The starting design was an antibody Fv modelled against a DUF2218 domain-containing protein from Roseobacteraceae.

Target sequence: MFTSTAKFTTQRASGYLQQLCKHFAHKIEVQFDATSGLITFPFGQCVLAAEDGVLEFTVSGETQADLTQTRRVIASHFERFAFREHPKLDWQPVVSA

Starting design: VH: EVQLQQSGPELVRPGASMKISCKASGYTFTDHDMNWVKQSHGKNLEWIGLIMPLSGYTSYNQKFKGKATLTVDKSSSTAYMELLSLTSEDSAVYYCARKREPSYGSREGLYWGQGTTLTVSS VL: QAVVTQESALTTSPGETVTLTCRSSTGAEEDGNFLNWVQEKPDHLFTGLIGGTSNRAPGVPARFSGSLIGDKAALTITGAQTEDEAIYFCALPDVFDWVFGGGTKLTVL

Predicted complex (target, then binder):
């Protein structure tokens, strides 16, 4: 199991969380509310948290390839929704558990 | 420069199978998903499916499950689509295509292969 | 399933401005639906014109512009030229599926 995290500071943290979760909910298993989310991809998982103006992403995968794919999908969609803020997600080093 | 070079036109008999190739260059092959599109007579475009070269994950349009099989060869940066049990209804032009942005862009448009014409004749 | 709807055909003349429209059944840009425009010229030559509502791809002439009009994406050709006669598809490319409109045949007379 490999994991990686990123945080993004924004006044729209809850809005982006819900927008991301709603987008994927039509296609795959998603659970969310205004402050937390869980997106379960076939190849990995993303946990989202929105609190105190910070949107936190925690992605995971069984292999490094799965983690990379999950991170890529989440980041590209967040950048799409948050285009006007020009986001650059700073992913922490991959952690093996 | 990104290029998607497809294999040439094919003439095949009904009931046969055939494989179309799409050789990618100008980018890191595993950074982008590869999509396949069918263009039937009368201009209709239908998405067939995709393959994520990094993970090996595939997703198919329900209409093409059992008809199309998507694979990649990472060492040659080539995507393949195999079409099974061909009929005249499979006669079309087939394209590989990908989104321009890799992982962090979302708004840049599409790259297209040049197309592969498949003719299924009795 | 998303349904992407376009005009079937439009006619314009050289030098005129023409606008093609595209609508997704699942909503517009604010719902995460970034519609792309693709041009098909004779001999199956496909060129991506516009991504993400308004971003012109490299090498696309400046007369092509993308915008939103209400809940629709719009492709505007300002000062249409005879070589712009083509079929224009609207596409909704996503991570798990892509959806295409039926295409708009543009005639330039």
């Amino acid at each position: 199991m490999f994991t990686s995290t990123a945080k993004f500071t924004t006044q729209r943290a809850s809005g982006y969380l819900q927008q991301l979760c709603k987008h994927f909910a039509h296609k795959i298993e998603v659970q969310f509310d205004a402050t937390s989310g869980l997106i379960t991809f076939p190849f990995g998982q993303c946990v989202l948290a929105a609190e105190d103006g910070v949107l936190e992403f925690t992605v995971s995968g069984e292999t490094q390839a799965d983690l990379t794919q999950t991170r890529r999908v989440i980041a590209s969609h967040f950048e799409r929704f948050a285009f006007r803020e020009h986001p650059k997600l700073d992913w922490q080093p991959v952690v093996s558990a | 420069e990104v290029q998607l070079q497809q294999s040439g036109p094919e003439l095949v008999r009904p009931g046969a199978s055939m494989k179309i190739s799409c050789k990618a260059s100008g980018y890191t092959f595993t950074d982008h998903d590869m999509n396949w599109v069918k263009q039937s007579h009368g201009k209709n475009l239908e998405w067939i499916g995709l393959i994520m070269p990094l993970s090996g994950y595939t997703s198919y349009n329900q209409k093409f499950k059992g008809k199309a099989t998507l694979t990649v060869d990472k060492s040659s940066s080539t995507a393949y689509m195999e079409l099974l049990s061909l009929t005249s209804e499979d006669s079309a032009v087939y394209y590989c295509a990908r989104k321009r942005e890799p992982s962090y862009g979302s708004r840049e448009g599409l790259y297209w292969g040049q197309g592969t014409t498949l003719t299924v004749s009795s | 399933q998303a349904v992407v709807t376009q005009e079937s055909a439009l006619t314009t003349s050289p030098g005129e401005t023409v606008t093609l429209t595209c609508r997704s059944s699942t909503g517009a840009e604010e719902d995460g639906n970034f519609l792309n425009w693709v041009q098909e010229k004779p001999d199956h030559l496909f060129t991506g014109l516009i991504g993400g509502t308004s971003n012109r791809a490299p090498g696309v002439p400046a007369r092509f512009s993308g915008s939103l009009i209400g809940d629709k994406a719009a492709l505007t050709i300002t000062g249409a030229q005879t070589e712009d006669e083509a079929i224009y598809f609207c596409a909704l490319p996503d991570v798990f599926d892509w959806v295409f409109g039926g295409g708009t045949k543009l005639t330039v007379l």

Binder residues are marked VH or VL and numbered sequentially along each chain. All structures were computed, and every statement about binding rests on a prediction for the interface, with nothing measured.

The Fv lay across a largely helical surface. Its VH loops followed the target helix from Ala65 to Arg80, with CDR-H1 gathered around Arg72 and CDR-H2 reaching Pro42 and Phe43. In CDR-L3, VL Phe96 sat among target Phe24, Lys27, Ile28, Phe41, Pro42 and Phe43, while VL Asp94 and Asp97 paired with basic residues nearby.

## Trial 1

VL Asp94Gly removed a carboxylate that hydrogen-bonded to target His23 and His77 and formed salt bridges with Lys27 and Arg80. Predicted binding was essentially unchanged, and the starting design remained the current lead. Glycine made no stable contact, suggesting that the aspartate's polar bonds had roughly offset the cost of shedding its water.

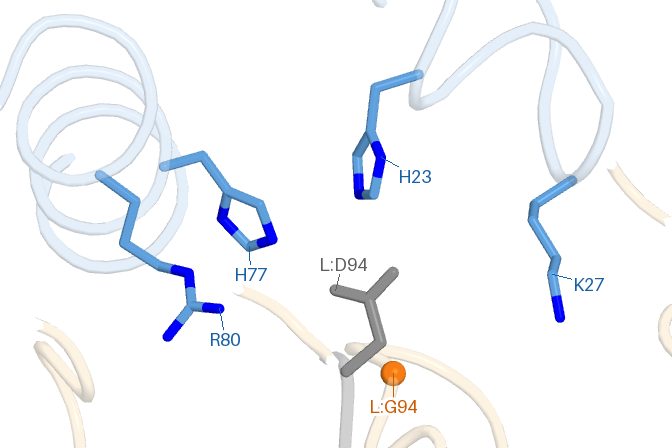
VL Asp94Gly beside target His23, Lys27, His77 and Arg80, with the old residue gray, the new one orange and the target blue. In every panel, a dashed line is a polar contact in that particular model; the discussion ignores those that don't recur across predictions.

## Trial 2

VH Leu54Asp/Tyr57Pro/Tyr104Lys was combined with VL Glu30Lys. On the target, the leucine had touched Ala65 and Thr68, the tyrosines Pro42, Phe43 and Ala75, and the glutamate's backbone Gln19. Predicted binding was greatly reduced. The complex could not be modelled reliably; lost hydrophobic packing may have contributed, but no substitution could be singled out.

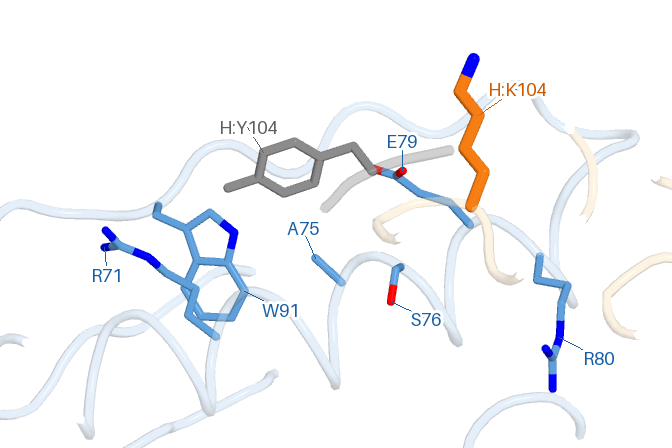
VH Tyr104Lys, overlaid on the earlier pose, near target Ala75, Glu79 and Arg80.

## Trial 3

VH Asp31Asn/Ser103Arg/Tyr104Arg and VL Phe34Tyr changed residues that contacted target Arg72, Ala75 and Arg80. The predicted effect was neutral. In a shifted pose, VH Asn31 kept the backbone bond to target Arg72, VH Arg103 had no lasting partner, VH Arg104 grazed target Lys88, and VL Tyr34 lay against target Arg80 and Phe81. A new salt bridge from VH Glu101 to target Arg72 may have helped balance backbone bonds lost at VH Thr30 and VL Glu30.

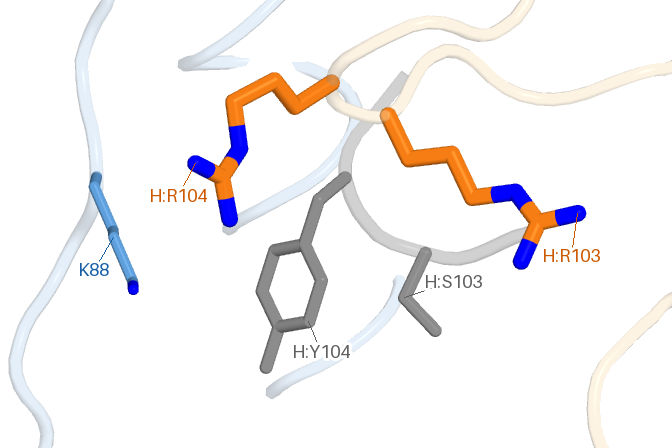
VH Ser103Arg/Tyr104Arg and target Lys88, with the old binder overlaid on the new pose.

## Trial 4

VL Phe96His replaced the ring lodged among target Phe24, Ile28, Phe41 and Phe43. It was predicted to diminish binding sharply. No dependable pose emerged, but the smaller, more polar imidazole was probably a poor match for this hydrophobic pocket.

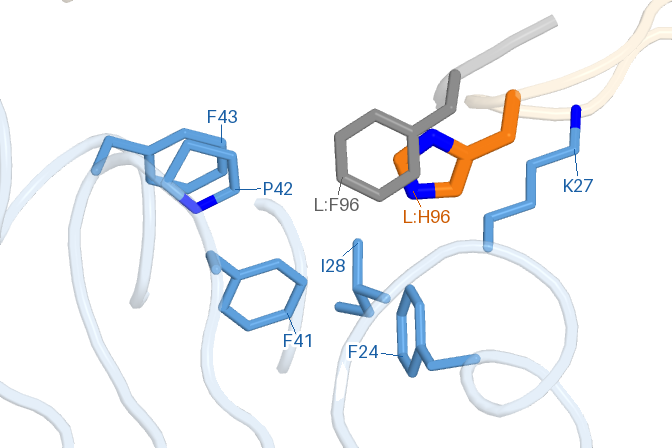
VL Phe96His among target Phe24, Ile28, Phe41 and Phe43.

## Trial 5

VH Asp33His/Met52Gln/Arg107Ile came with VL Glu30Tyr. In that order, the old residues had formed a salt bridge with target Arg72, rested on Phe43 and Gln69, brushed Phe83 and made a backbone bond to Gln19. The predicted effect was strongly negative. The Fv's placement became uncertain, leaving lost charge pairing and methionine packing as possible causes.

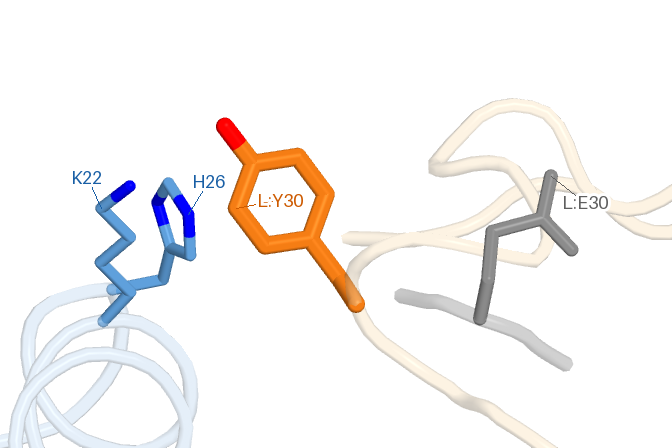
VL Glu30Tyr, overlaid on the earlier pose, near target Lys22 and His26.

## Trial 6

VH Thr30Val altered a residue whose backbone hydrogen-bonded to target Arg72. Predicted binding stayed about level. Valine, similar in shape, preserved that bond, so the threonine hydroxyl appeared dispensable.

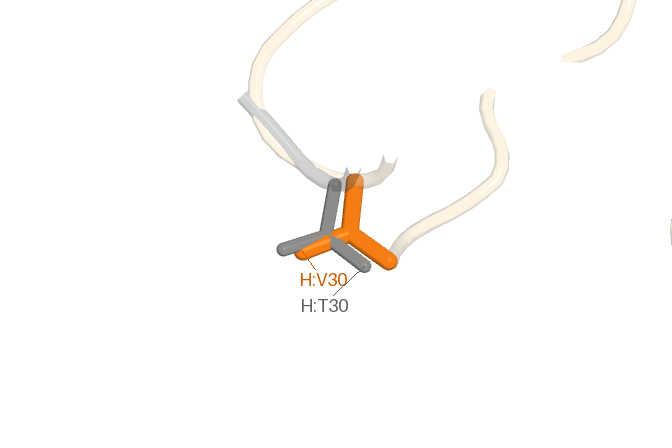
VH Thr30Val, with no target residue close enough to draw.

## Trial 7

VH Tyr104Arg, this time alone, replaced the CDR-H3 ring resting on target Ala75. Predicted binding was improved, and the variant became the current lead. The arginine lay near target Lys88, a like charge that did not explain the gain. The benefit may have been indirect: VH Glu108 gained a salt bridge to target Arg80 and VL Asp97 packed against target Lys27, although VL Gly32 lost its backbone bond to target Arg80. The accompanying substitutions in trial 3 had apparently masked this benefit.

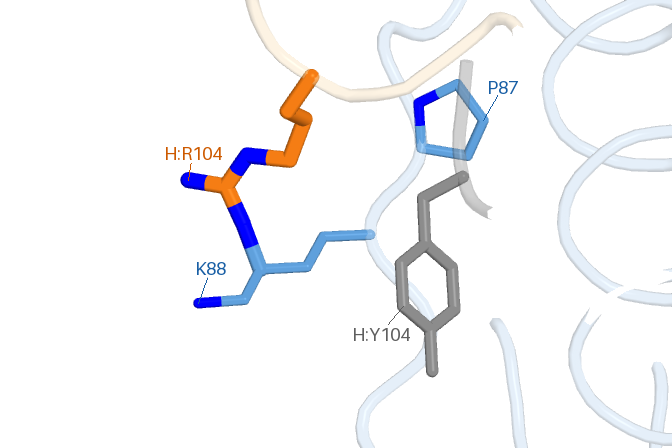
VH Tyr104Arg near target Pro87 and Lys88, with the old binder overlaid on the new pose.

## Trial 8

VH Pro102Ser changed a CDR-H3 residue that only skimmed target Glu79 and Arg80. There was little change in predicted binding. Serine found no regular partner and VL Asp97 lost its packing against target Lys27, suggesting that neither this packing nor the proline ring mattered much.

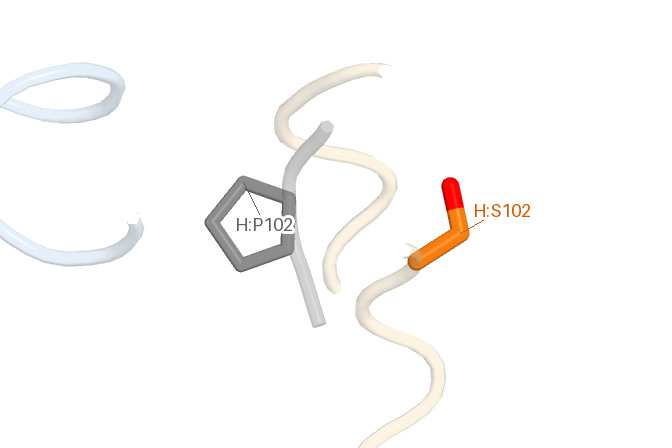
VH Pro102Ser, with the old binder overlaid on the new pose and no target residue in range.

## Trial 9

VH Glu108Gln neutralized the CDR-H3 side chain paired with target Arg80. Predicted binding was reduced by a large margin. Glutamine made no persistent contact, and VL Asp97 lost its packing, although the VL Gly32 backbone bond returned. Because the amide and the acid are nearly equal in size, negative charge near this basic part of the target was probably what mattered.

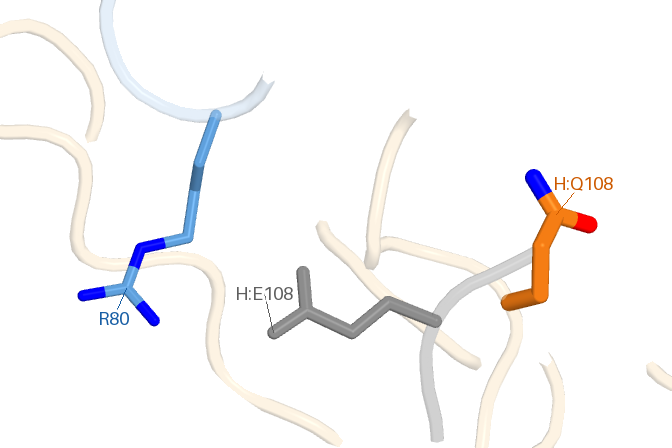
VH Glu108Gln beside target Arg80.

## Trial 10

VH Pro102Asn again replaced the proline at the fringe of target Glu79 and Arg80. The predicted effect was negligible. Like serine, asparagine did not engage the target, consistent with a tolerant, peripheral position.

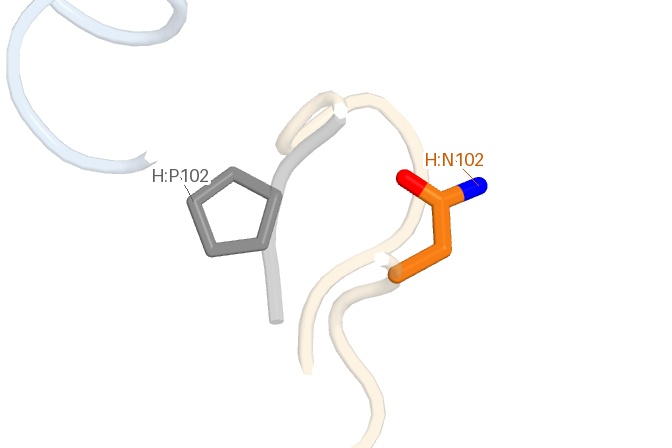
VH Pro102Asn, with the old binder overlaid on the new pose and no target residue in range.

## Trial 11

VH Thr30Glu/Asp33Val/Ser55Met was joined by VL Asp94His. The VH positions lay along target Gln69 and Arg72, while the VL aspartate bonded to target His23 and Lys27. Together they were predicted to diminish binding severely. No reliable pose was available to explain why, although removing aspartates that faced basic residues may have weakened electrostatic attraction.

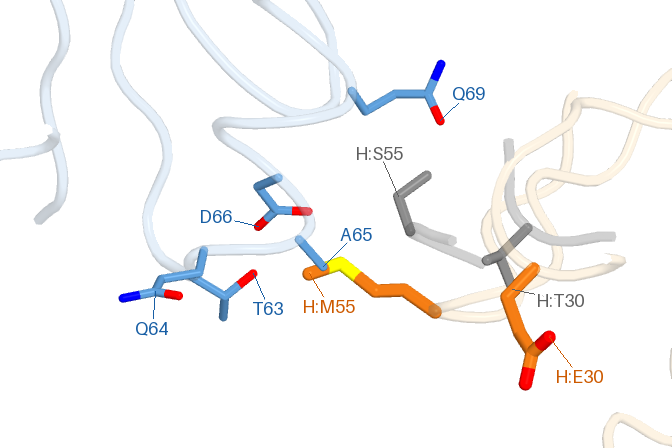
VH Thr30Glu/Ser55Met, overlaid on the earlier pose, near target Ala65, Asp66 and Gln69.

## Trial 12

VH Ser55Asn lengthened a CDR-H2 side chain that touched target Gln69. Predicted binding was greatly improved, and the substitution joined VH Tyr104Arg in the current lead. Asparagine kept that contact, packed against target Ala65 and hydrogen-bonded to Asp66. Its amide probably reached a partner too distant for the short serine hydroxyl.

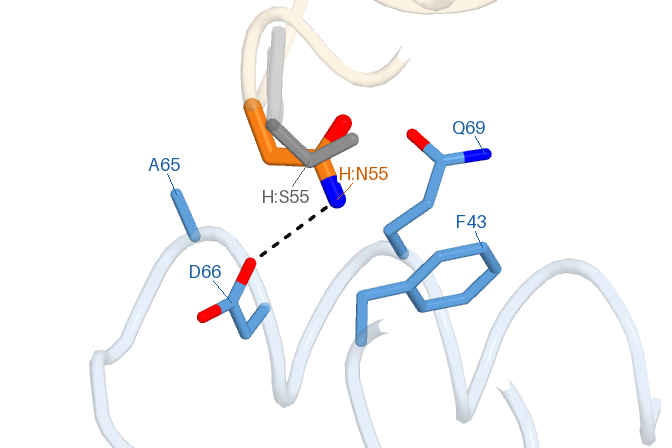
VH Ser55Asn with target Phe43, Ala65, Asp66 and Gln69.

## Trial 13

VH His32Tyr/Glu108Asp was combined with VL Asp31Asn/Ala57Met. VH Glu108 had paired with target Arg80 and the VL Asp31 backbone with target His23; the others had no regular contact. The set was predicted to boost binding and was carried into the current lead.

Of the new residues, only VL Asn31 touched the target, lightly, at Gln19 and Phe81. VH Asp108 kept the negative charge without the salt bridge. Elsewhere, VH Ser103 gained a backbone bond to target Glu79, VH Arg104 approached the like-charged target Arg72, and VL Asp94 lost its bridge to target Lys27. Loop readjustment may explain the gain, which could not be assigned to any one substitution.

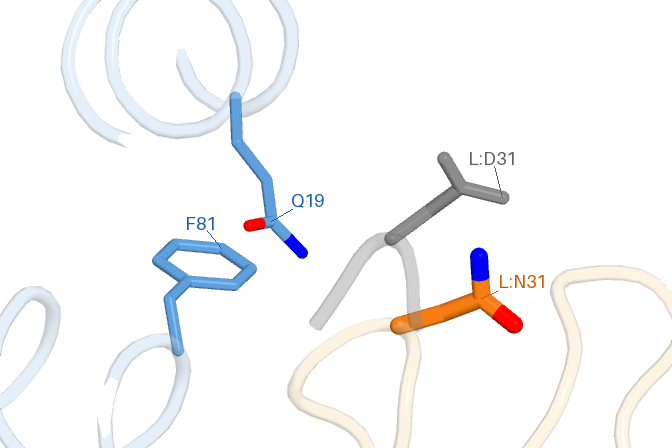
VL Asp31Asn near target Gln19 and Phe81.

## Trial 14

VH Tyr57Val shortened the CDR-H2 side chain covering target Pro42 and Phe43. The predicted effect was negative. Valine reached only Phe43, and both the VH Ser103 backbone bond and the VL Asp97 salt bridge disappeared. A broad ring seemed better able to span this target loop.

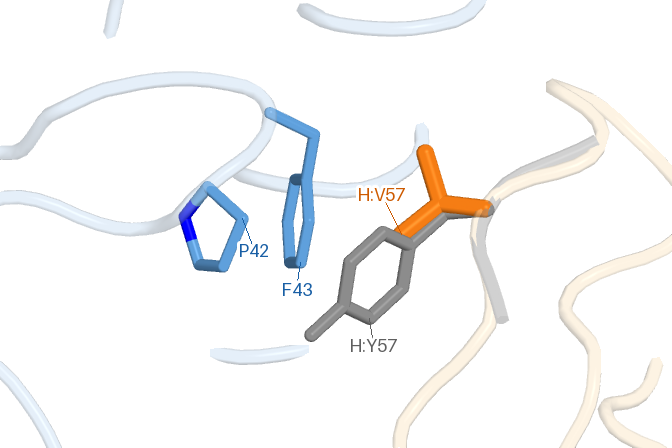
VH Tyr57Val against target Pro42 and Phe43.

## Trial 15

VL Glu30Ile replaced a CDR-L1 residue that by now packed against target Phe83 and formed a salt bridge with Arg84. Predicted binding was reduced. Isoleucine held neither contact, and although VL Asp94 regained its bridge to target Lys27, this apparently did not compensate for the lost charge pair.

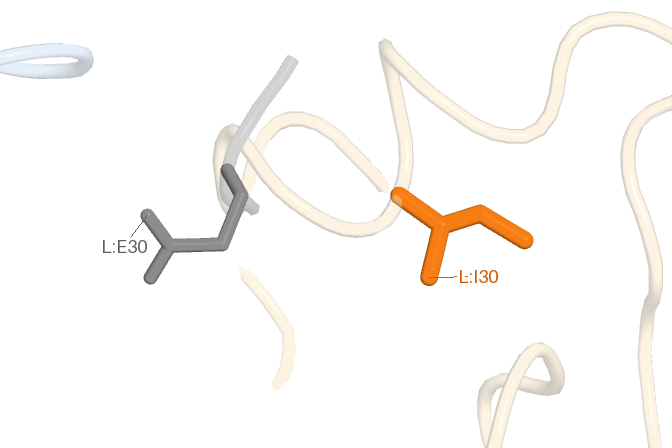
VL Glu30Ile, with the old binder overlaid on the new pose and no target residue in range.

## Trial 16

VH Asp33Tyr/Leu54Val/Tyr57Asn came with VL Phe34Trp. The aspartate had hydrogen-bonded to target Gln69, while the others covered Ala65 and Thr68, Pro42 and Phe43, and Arg80 and Phe83, respectively. A large reduction in predicted binding followed. The pose was unresolved, so crowding by the larger rings and thinner CDR-H2 packing remained conjectures.

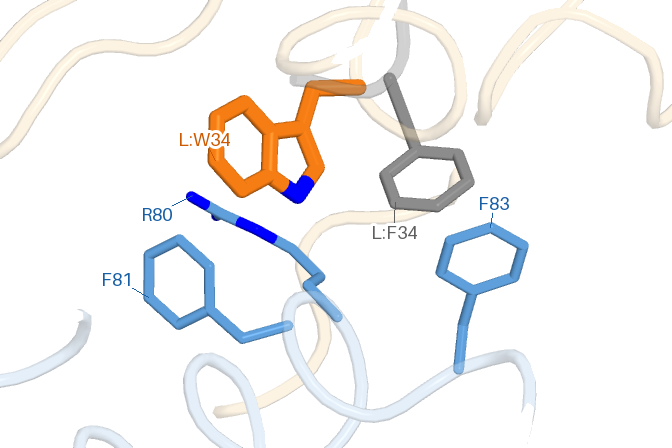
VL Phe34Trp, overlaid on the earlier pose, near target Arg80, Phe81 and Phe83.

## Trial 17

VH Leu54Trp/Tyr57Val/Ser103Gly/Arg104Val altered CDR-H2 contacts with target Ala65, Thr68, Pro42 and Phe43, and CDR-H3 contacts with Glu79 and Arg72. The predicted effect was heavily negative. No trustworthy placement was found. VH Tyr57Val had been unfavorable alone, and the larger loss suggested an added cost from the rest.

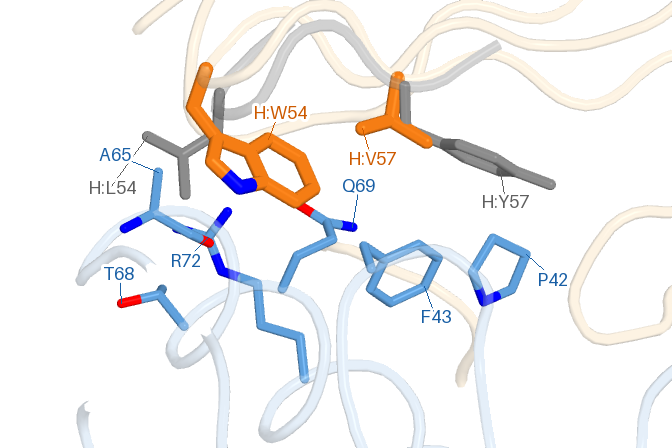
VH Leu54Trp/Tyr57Val, overlaid on the earlier pose, near target Pro42, Phe43, Ala65 and Thr68.

## Trial 18

VH Asp31Thr/Leu54Lys/Tyr57Leu and VL Phe96Pro changed a salt bridge to target Arg72, the same CDR-H2 packing, and the ring beside target Phe24 and Phe41. Predicted binding was steeply reduced. Contacts could not be assigned, but losing the pocket-filling phenylalanine plausibly contributed, as in trial 4.

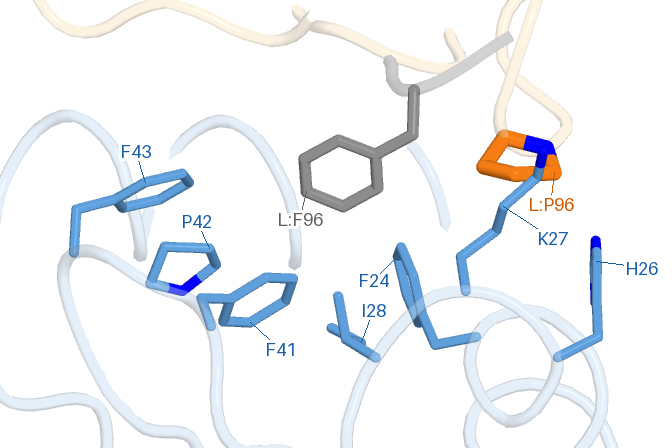
VL Phe96Pro, overlaid on the earlier pose, among target Phe24, Ile28, Phe41 and Phe43.

## Final design and target preferences

The best design came from trial 13 and carried VH His32Tyr/Ser55Asn/Tyr104Arg/Glu108Asp with VL Asp31Asn/Ala57Met. Its interface was modelled with confidence, and predicted binding was greatly improved over the start.

Final design: VH: EVQLQQSGPELVRPGASMKISCKASGYTFTDYDMNWVKQSHGKNLEWIGLIMPLNGYTSYNQKFKGKATLTVDKSSSTAYMELLSLTSEDSAVYYCARKREPSRGSRDGLYWGQGTTLTVSS VL: QAVVTQESALTTSPGETVTLTCRSSTGAEENGNFLNWVQEKPDHLFTGLIGGTSNRMPGVPARFSGSLIGDKAALTITGAQTEDEAIYFCALPDVFDWVFGGGTKLTVL

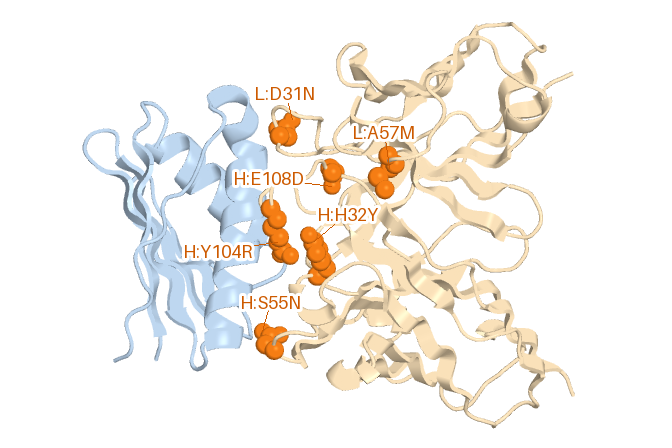
The final complex, with the target pale blue, the binder pale orange and side chains that differ from the start as orange spheres.

The predictions favored aromatic anchors: phenylalanine at VL 96 in the pocket lined by target Phe24, Ile28, Phe41 and Phe43, and tyrosine at VH 57 across target Pro42 and Phe43. Around these, they favored asparagine at VH 55 to reach target Asp66, glutamate at VL 30 opposite target Arg84, and an acidic side chain at VH 108. Arginine was preferred to tyrosine at VH 104, probably for indirect reasons.

VH 30, VH 102 and VL 94 tolerated the single substitutions tried. The predictions argued against making the aromatic anchors smaller or more polar and against neutralizing VL 30 or VH 108. Every combination that altered VH Asp33 or Leu54 also fared poorly, although neither position was tested alone.